The target is an RNA-binding protein from Thermoprotei.

Target sequence: MDKKIHDQGTSTRELIKRKRAQSRCDVNIGKKGVTEQVLNEIKRRLELEKVVKVRILKSALQVTGMDRRSLAEYVARQLNARLVEVRGRTFILAKYEGERDENIKYENKSKVVRFSEEGG

Starting binder, a 91-residue minibinder: VSERIKRLIYTALRLLEEADRENNSEDEDLLIDEAKAIFRLILRIALESGSEDAIRIAARAAHEYLVPYLDDDDDEELFELIEELYRRYVQ

The predicted pose of the binder on its target:
Amino acid sequence: MDKKIHDQGTSTRELIKRKRAQSRCDVNIGKKGVTEQVLNEIKRRLELEKVVKVRILKSALQVTGMDRRSLAEYVARQLNARLVEVRGRTFILAKYEGERDENIKYENKSKVVRFSEEGG
Amino acid sequence: VSERIKRLIYTALRLLEEADRENNSEDEDLLIDEAKAIFRLILRIALESGSEDAIRIAARAAHEYLVPYLDDDDDEELFELIEELYRRYVQ
Repeated sequence: MDKKIHDQGTSTRELIKRKRAQSRCDVNIGKKGVTEQVLNEIKRRLELEKVVKVRILKSALQVTGMDRRSLAEYVARQLNARLVEVRGRTFILAKYEGERDENIKYENKSKVVRFSEEGG
Repeated sequence: VSERIKRLIYTALRLLEEADRENNSEDEDLLIDEAKAIFRLILRIALESGSEDAIRIAARAAHEYLVPYLDDDDDEELFELIEELYRRYVQ
């Protein structure tokens, strides 16, 4: 059902789906907070892989005093990257690729509703 | 068993939704810790039952909804259990 997405290997939408399904994150933000080093690593992966999954360790929230949504938004702004979703203490960033639907930001349905719809 | 597990899953998911709305990091962490404890109970009940259906339901829910809240350093044991059950029974 891929309409209007040119075959260039893997589309950004498919890459996001793969990252959403990926259990391990690509980069952790830890007790040193949002450092230049961690930002550079995330940027490097965005350039190479177009989509990056980041984990916010509990210690990062403690040392920065930020909540996870604010931290994810901050990182996205610093890297001029699209914040695709925040789920728990993880978030997914993507490179901008022109005009994209920006409605995917946070979980769009309650967890309770999603679970009930999955038959379970 | 599967219905008991589903009721517990809903309880844990409501805690995670509340955690998502919490602005205070200590309160958020407490809600997440409570959800973790409930999922540990869910997994234990499922595994003790021997029901593949119960294990599948528990593992799918933990993989989809709890794993994003786990910390590599603090929760590695739980993470690996969830992912092993997910691979074995769901995938």

Nobody has made or tested any binder described here; the structures are computed models, and every effect on binding is a prediction.

## Trial 1: E22K

The substitution E22K replaced an acidic residue with a basic one in a binder loop, and predicted binding was weaker. The starting design therefore remained the current lead. Glu22 had no lasting contact with the target, and neither did Lys22. The modelled pose shifted, however, and contacts from binder helix 1 were lost: Lys6 with the target's Gly120, Ile9 with Phe115, and Tyr10 with Val112. The target surface is rich in arginine and lysine, so an added positive charge may be unwelcome even at a distance, though no direct contact shows this.

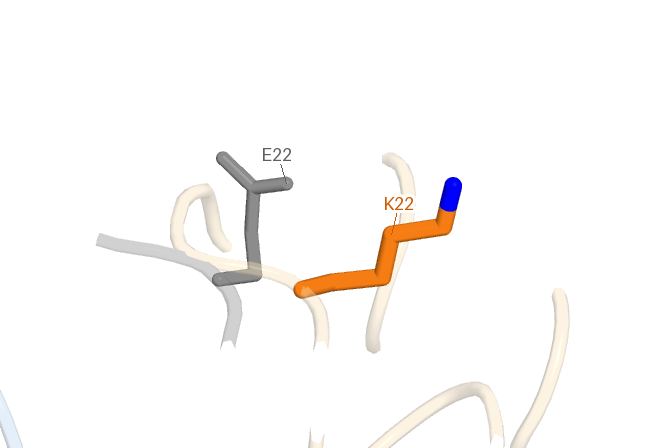
Close-up of E22K, with the old side chain in gray and the new one in orange; no target residue, which would be blue, is close enough to be drawn. Here and below, any dashes link polar atoms that lie close in one sampled model; the text goes by what most predictions agree on, which may be fewer bonds.

## Trial 2: E76D

In binder helix 4, E76D kept the negative charge but shortened the side chain. The variant ranked worse than the current lead and was dropped. Glu76 had formed a salt bridge with the target's Arg24; Asp76 made no lasting contact. The likely reason is reach: aspartate is one carbon shorter than glutamate, so the right charge may have sat too far from its partner.

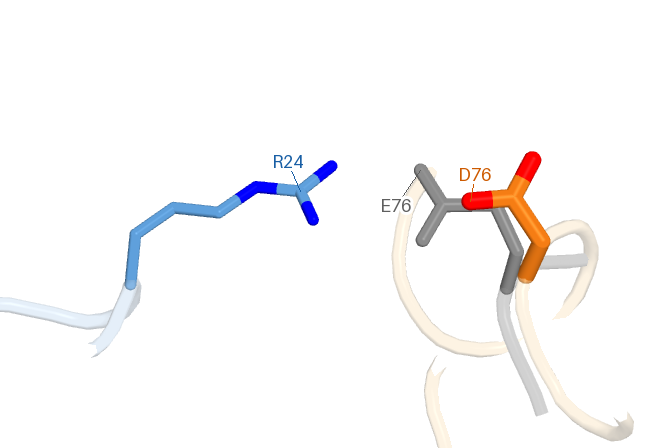
Close-up of E76D, with the target's Arg24 drawn.

## Trial 3: L16Y/E22Q

Two substitutions were made together, L16Y in helix 1 and E22Q in the loop that follows. Computed binding went down, and neither was carried forward. Leu16 had packed against the target's Lys111, a contact Tyr16 did not keep, while position 22 touched nothing before or after. The pose moved again, costing the same contacts from Lys6, Ile9 and Tyr10 as in the first trial, although the binder's Asp71 gained a salt bridge with Arg89. The bulkier, more polar tyrosine may have suited the leucine's place poorly, but the two changes cannot be separated.

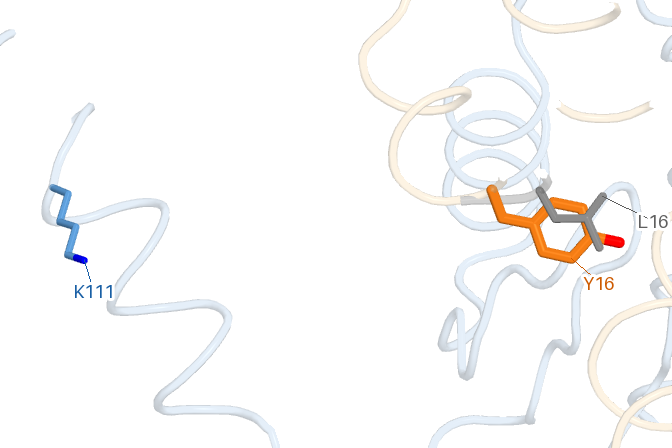
Close-up of L16Y, with the target's Lys111 drawn.

## Trial 4: E17Q

E17Q, also in helix 1, swapped a charged side chain for a neutral one of nearly the same size. It was disfavored by the calculation, and Glu17 stayed in the lead. That glutamate had hydrogen-bonded to the target's Ser110 and to the backbone of Lys111 and Val112, and had packed on Ser110 and Lys111. Gln17 held none of these contacts, and those of Lys6, Ile9 and Tyr10 noted earlier went too. Since size barely changed, the loss of negative charge beside Lys111 is a plausible cause.

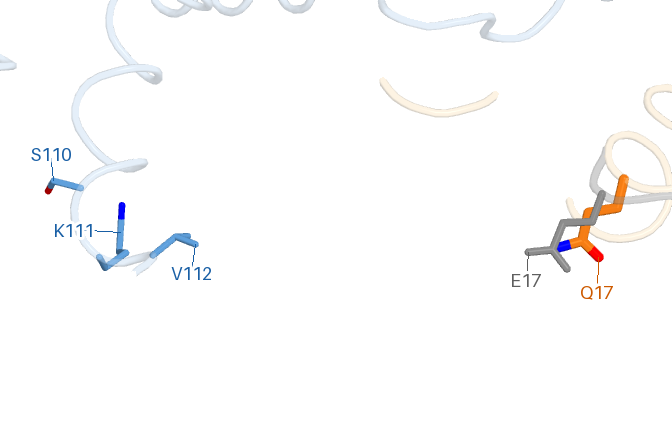
Close-up of E17Q, with the target's Ser110, Lys111 and Val112 drawn.

## Trial 5: Y69A

Y69A cut a large aromatic side chain in helix 3 down to a methyl group. Predicted binding was far weaker, so the current lead was unchanged. Tyr69 had packed on the target's Gly88 and Lys111 and hydrogen-bonded to Lys111. With alanine, the model could not place the complex reliably, so there are no new contacts to interpret. Alanine has neither the ring nor the hydroxyl, and the drop probably reflects the loss of that broad contact surface.

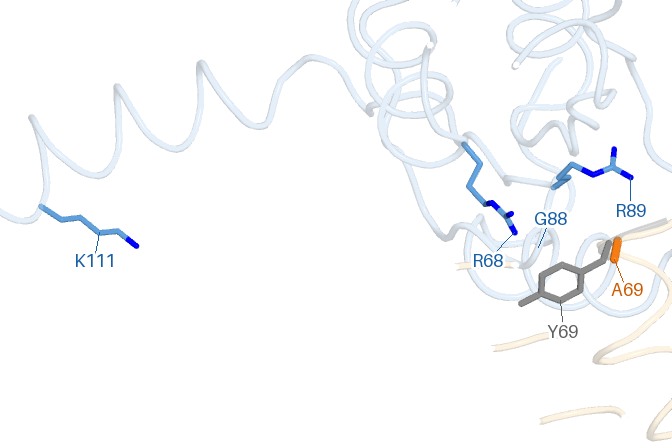
Close-up of Y69A, with the target's Arg68, Gly88, Arg89 and Lys111 drawn.

## Trial 6: E76G

The next substitution, E76G, returned to helix 4 and removed the side chain altogether. The variant ranked far worse and was set aside. Glu76's salt bridge with the target's Arg24 had no possible replacement, and the modelled pose was too uncertain to read further. Aspartate at this position had also been predicted to weaken binding, but by less. Both results fit a need for an acidic side chain long enough to reach Arg24; glycine may also have loosened the helix.

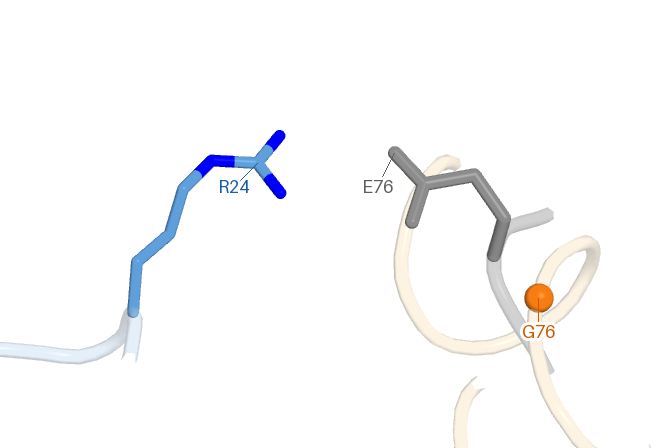
Close-up of E76G, with the target's Arg24 drawn.

## Trial 7: D20P

D20P put a proline near the end of helix 1. The calculation disfavored it strongly, and Asp20 was retained. The aspartate had been doing double duty, with backbone hydrogen bonds to the target's Arg68 and Arg69 and side-chain salt bridges with Arg68 and Lys111, at the price of sitting near the like-charged Glu107. No dependable pose emerged with proline. An uncharged residue that tends to disrupt helices was probably a poor stand-in here.

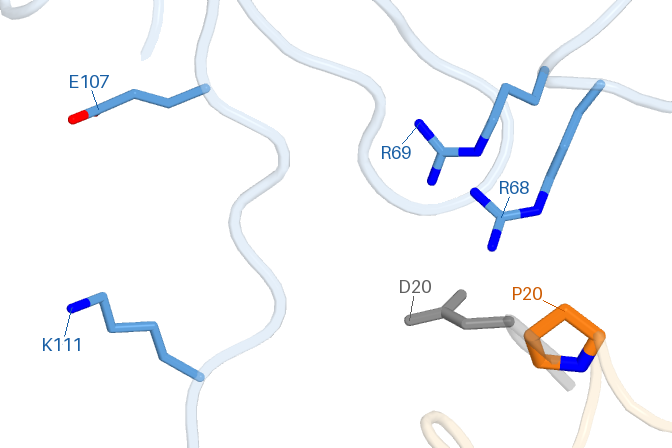
Close-up of D20P, with the target's Arg68, Arg69, Glu107 and Lys111 drawn.

## Trial 8: E64D

E64D shortened an acidic side chain in helix 3. It ranked worse, and the lead did not change. Glu64 had formed salt bridges with the target's Arg87 and Arg114, while lying near the like-charged Glu118. The model gave no trustworthy placement for the aspartate version, so what became of those salt bridges is unknown. Shorter reach toward the two arginines is a reasonable guess.

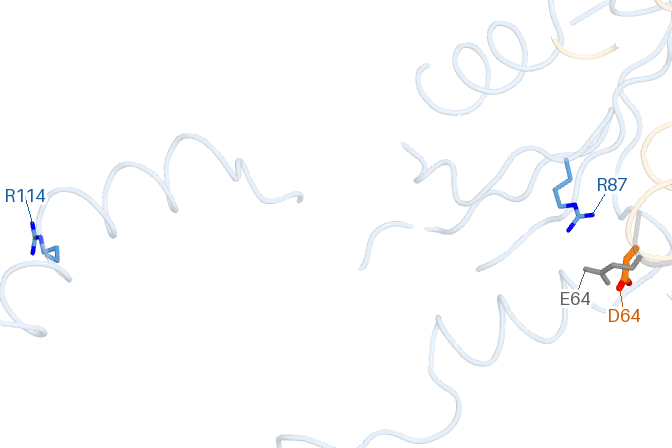
Close-up of E64D, with the target's Arg87 and Arg114 drawn.

## Trial 9: D72V

D72V exchanged a charged loop residue for a greasy one. Predicted binding was about the same, which was not enough to displace the current lead. Asp72 had hydrogen-bonded to the target's Asn28 and formed a salt bridge with Arg55. Val72 gave up both and packed on Leu57 instead, while the helix 1 contacts of Lys6, Ile9 and Tyr10 disappeared. The new nonpolar contact may have offset the lost polar ones.

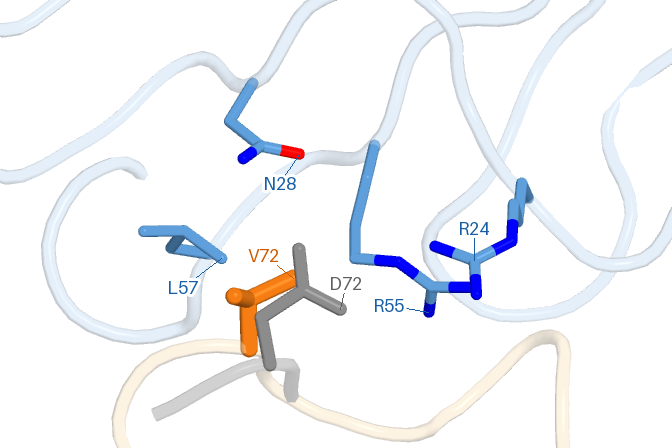
Close-up of D72V, with the target's Arg24, Asn28, Arg55 and Leu57 drawn.

## Trial 10: S25L/F79L

Two leucines were introduced together, S25L in helix 2 and F79L in helix 4. Predicted binding was far stronger, and the double variant became the current lead. Ser25 had touched nothing, whereas Leu25 packed on the target's Leu61 and Gln62. Leu79 kept Phe79's packing on Arg24 but not that on Ser23. Nearby, the binder's Val67 now packed on Ser23, His63 hydrogen-bonded to the backbone of Ala21, and Glu28 exchanged its salt bridge with Arg68 for one with Arg89. New nonpolar contact at position 25 is an attractive explanation, but with both changes made at once neither can claim the gain.

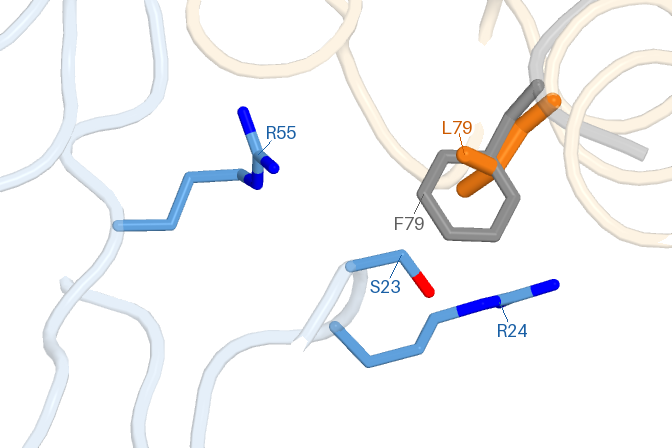
Close-up of F79L, one of the two substitutions, with the target's Ser23, Arg24 and Arg55 drawn.

## Trial 11: D72E

With the two leucines in place, D72E lengthened the acidic loop side chain by one carbon. It ranked level with the current lead and was not adopted. Glu72 kept the salt bridge with the target's Arg55 and packed on it as well, and exchanged the hydrogen bond to Asn28 for one to the backbone of Cys25. One set of polar contacts seems to have replaced another of similar worth.

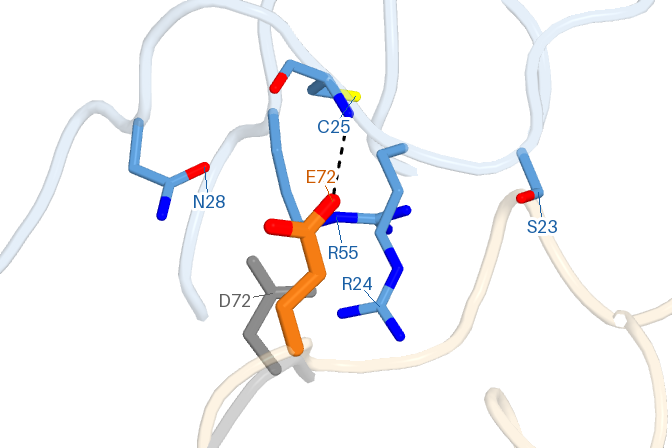
Close-up of D72E, with the target's Ser23, Arg24, Cys25, Asn28 and Arg55 drawn.

## Trial 12: V67A

V67A trimmed a nonpolar side chain in helix 3. Computed binding went down sharply, and Val67 stayed. Alanine kept the backbone hydrogen bond to the target's Arg55, which does not depend on the side chain, but lost valine's packing on Ser23. The contacts of Lys6, Ile9 and Tyr10 vanished as well. Lost side-chain bulk against Ser23 probably contributed, though so small a trim hardly accounts for the full size of the drop.

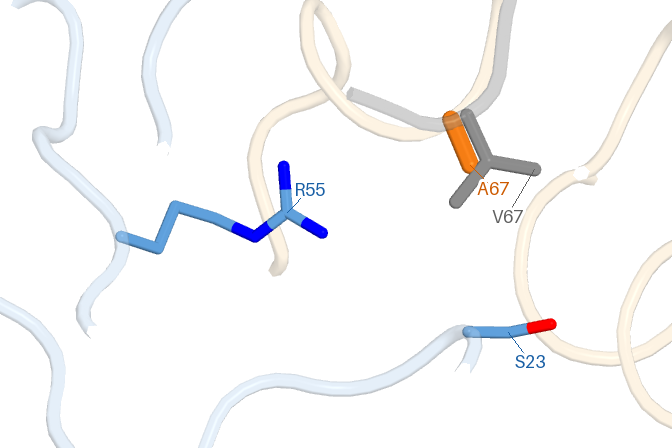
Close-up of V67A, with the target's Ser23 and Arg55 drawn.

## Trial 13: E83H

In helix 4, E83H replaced an acidic side chain with an aromatic one that is neutral or partly positive. Predicted binding was far weaker, and the substitution was rejected. Glu83 had formed a salt bridge with the target's Arg24, a hydrogen bond to Ser23 and packing on both. His83 only packed on Ser23. The damage reached neighboring binder residues: Glu76 lost its salt bridge with Arg24, Val67 its packing on Ser23, and Pro68 its backbone hydrogen bond to Arg55. Histidine cannot supply the negative charge that Arg24 calls for, which is the likeliest root of the problem.

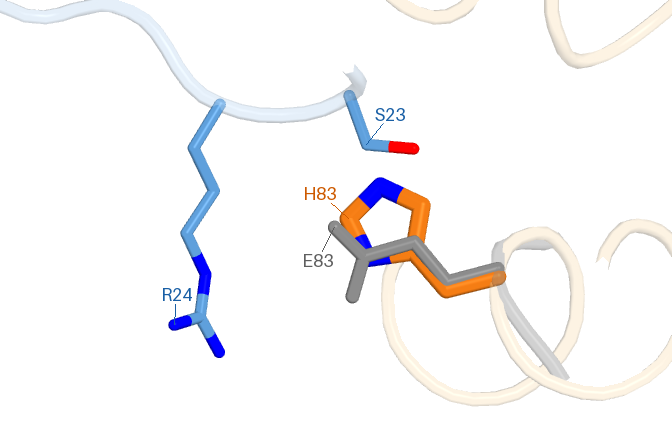
Close-up of E83H, with the target's Ser23 and Arg24 drawn.

## Trial 14: Y69W

Y69W enlarged the aromatic side chain in helix 3. The calculation favored it, and tryptophan was carried forward in a new current lead. Tyr69 had packed on the target's Gly88 and Lys111 and hydrogen-bonded to Lys111. Trp69 left Lys111 and packed on Arg68, Gly88 and Arg89. The binder's Asp20 gained a salt bridge with Arg69 and a backbone hydrogen bond to Arg68, while the Lys6, Ile9 and Tyr10 contacts were lost, this time alongside a better rank. Together with the steep loss for alanine, the result suggests that a broad aromatic surface suits this spot.

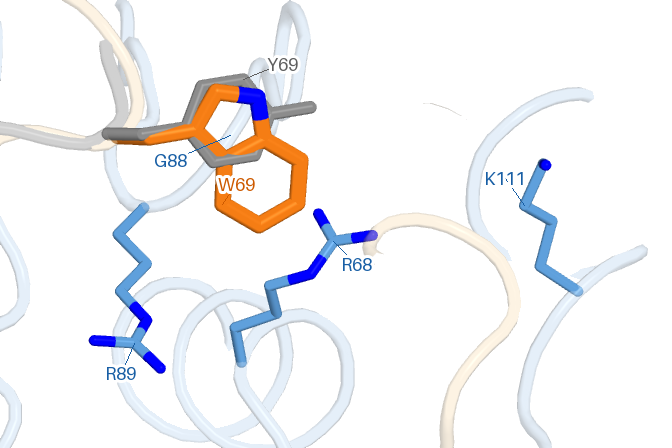
Close-up of Y69W, with the target's Arg68, Gly88, Arg89 and Lys111 drawn.

## Trial 15: V67W

V67W tested a much larger side chain at position 67. The variant ranked worse, so valine was kept. Trp67 actually added packing on the target's Ser23 and Arg24 and retained the backbone hydrogen bond to Arg55, so the contacts alone do not explain the result. Since alanine was also predicted to be worse, the site may favor intermediate size, with tryptophan too bulky to fit without strain.

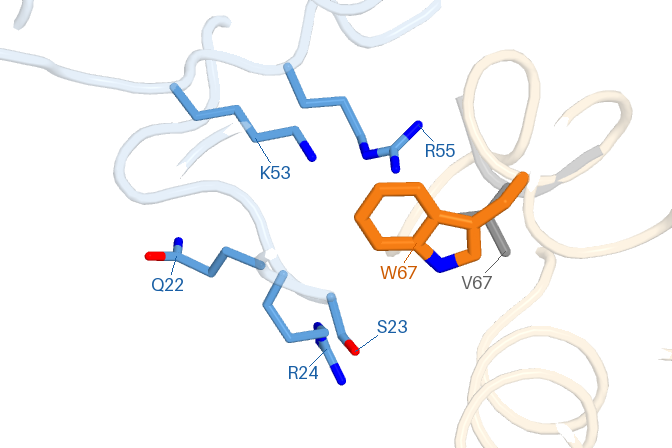
Close-up of V67W, with the target's Gln22, Ser23, Arg24, Lys53 and Arg55 drawn.

## Trial 16: H63N

H63N placed a smaller polar side chain in helix 3. Predicted binding was stronger, and asparagine entered the lead. His63 had hydrogen-bonded to the target's Ser23 and packed on it; Asn63 kept the hydrogen bond and added one to the backbone of Ala21. Meanwhile the binder's Leu25 shifted its packing from Gln62 to Lys58. A compact side chain able to hydrogen-bond to both residues may simply suit this polar patch better.

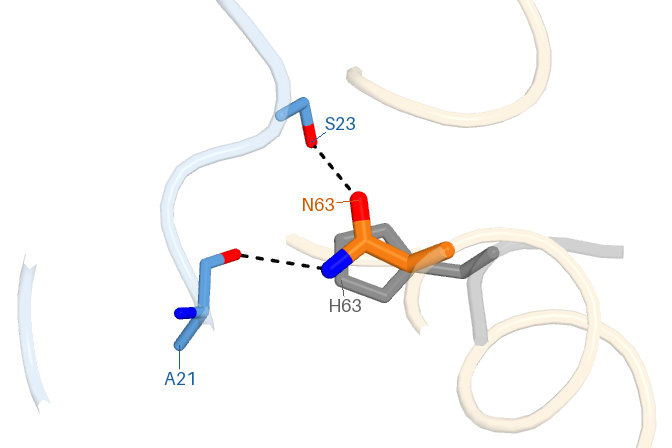
Close-up of H63N, with the target's Ala21 and Ser23 drawn.

## The final design

The best design overall was this last lead, combining S25L/F79L/Y69W/H63N. Its predicted binding was far stronger than that of the starting design, and its interface was modelled with confidence.

Final binder: VSERIKRLIYTALRLLEEADRENNLEDEDLLIDEAKAIFRLILRIALESGSEDAIRIAARAANEYLVPWLDDDDDEELLELIEELYRRYVQ

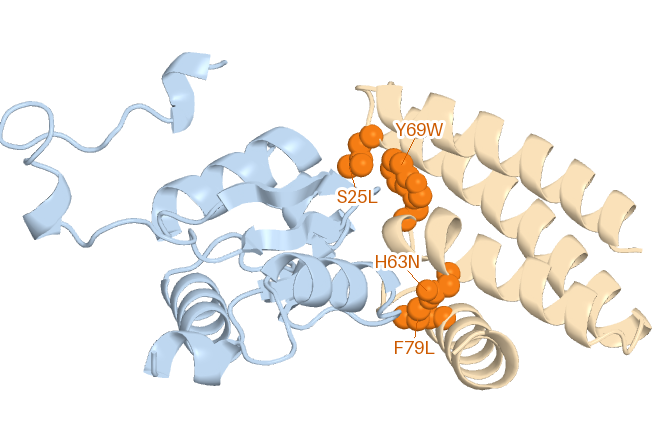
The whole final complex, with the target in pale blue, the binder in pale orange, and the side chains that differ from the starting design shown as orange spheres.

## What this target wants from a binder

The predictions favor acidic side chains facing the target's arginines. Binder positions 76 and 83 should stay glutamate to engage Arg24; at 76, even aspartate was predicted to be weaker. Asp20 serves Arg68 and Arg69, and proline should be avoided there. Position 72 is more forgiving: aspartate, glutamate and valine ranked about the same.

Position 69 favors a large aromatic, with tryptophan ahead of tyrosine and alanine far behind. Position 67 favors valine over both alanine and tryptophan, and position 63 favors asparagine over histidine beside Ala21 and Ser23. Leucines at 25 and 79 are favored as a pair; their separate shares are unknown.

Swaps at Glu17 and Glu64 also ranked worse, although neither residue is part of the final modelled interface, so their roles are less certain. Lysine is best avoided at position 22. Finally, the contacts of Lys6, Ile9 and Tyr10 are a poor guide to rank: they disappeared in variants predicted to be worse, equal and better, and the final design does without them.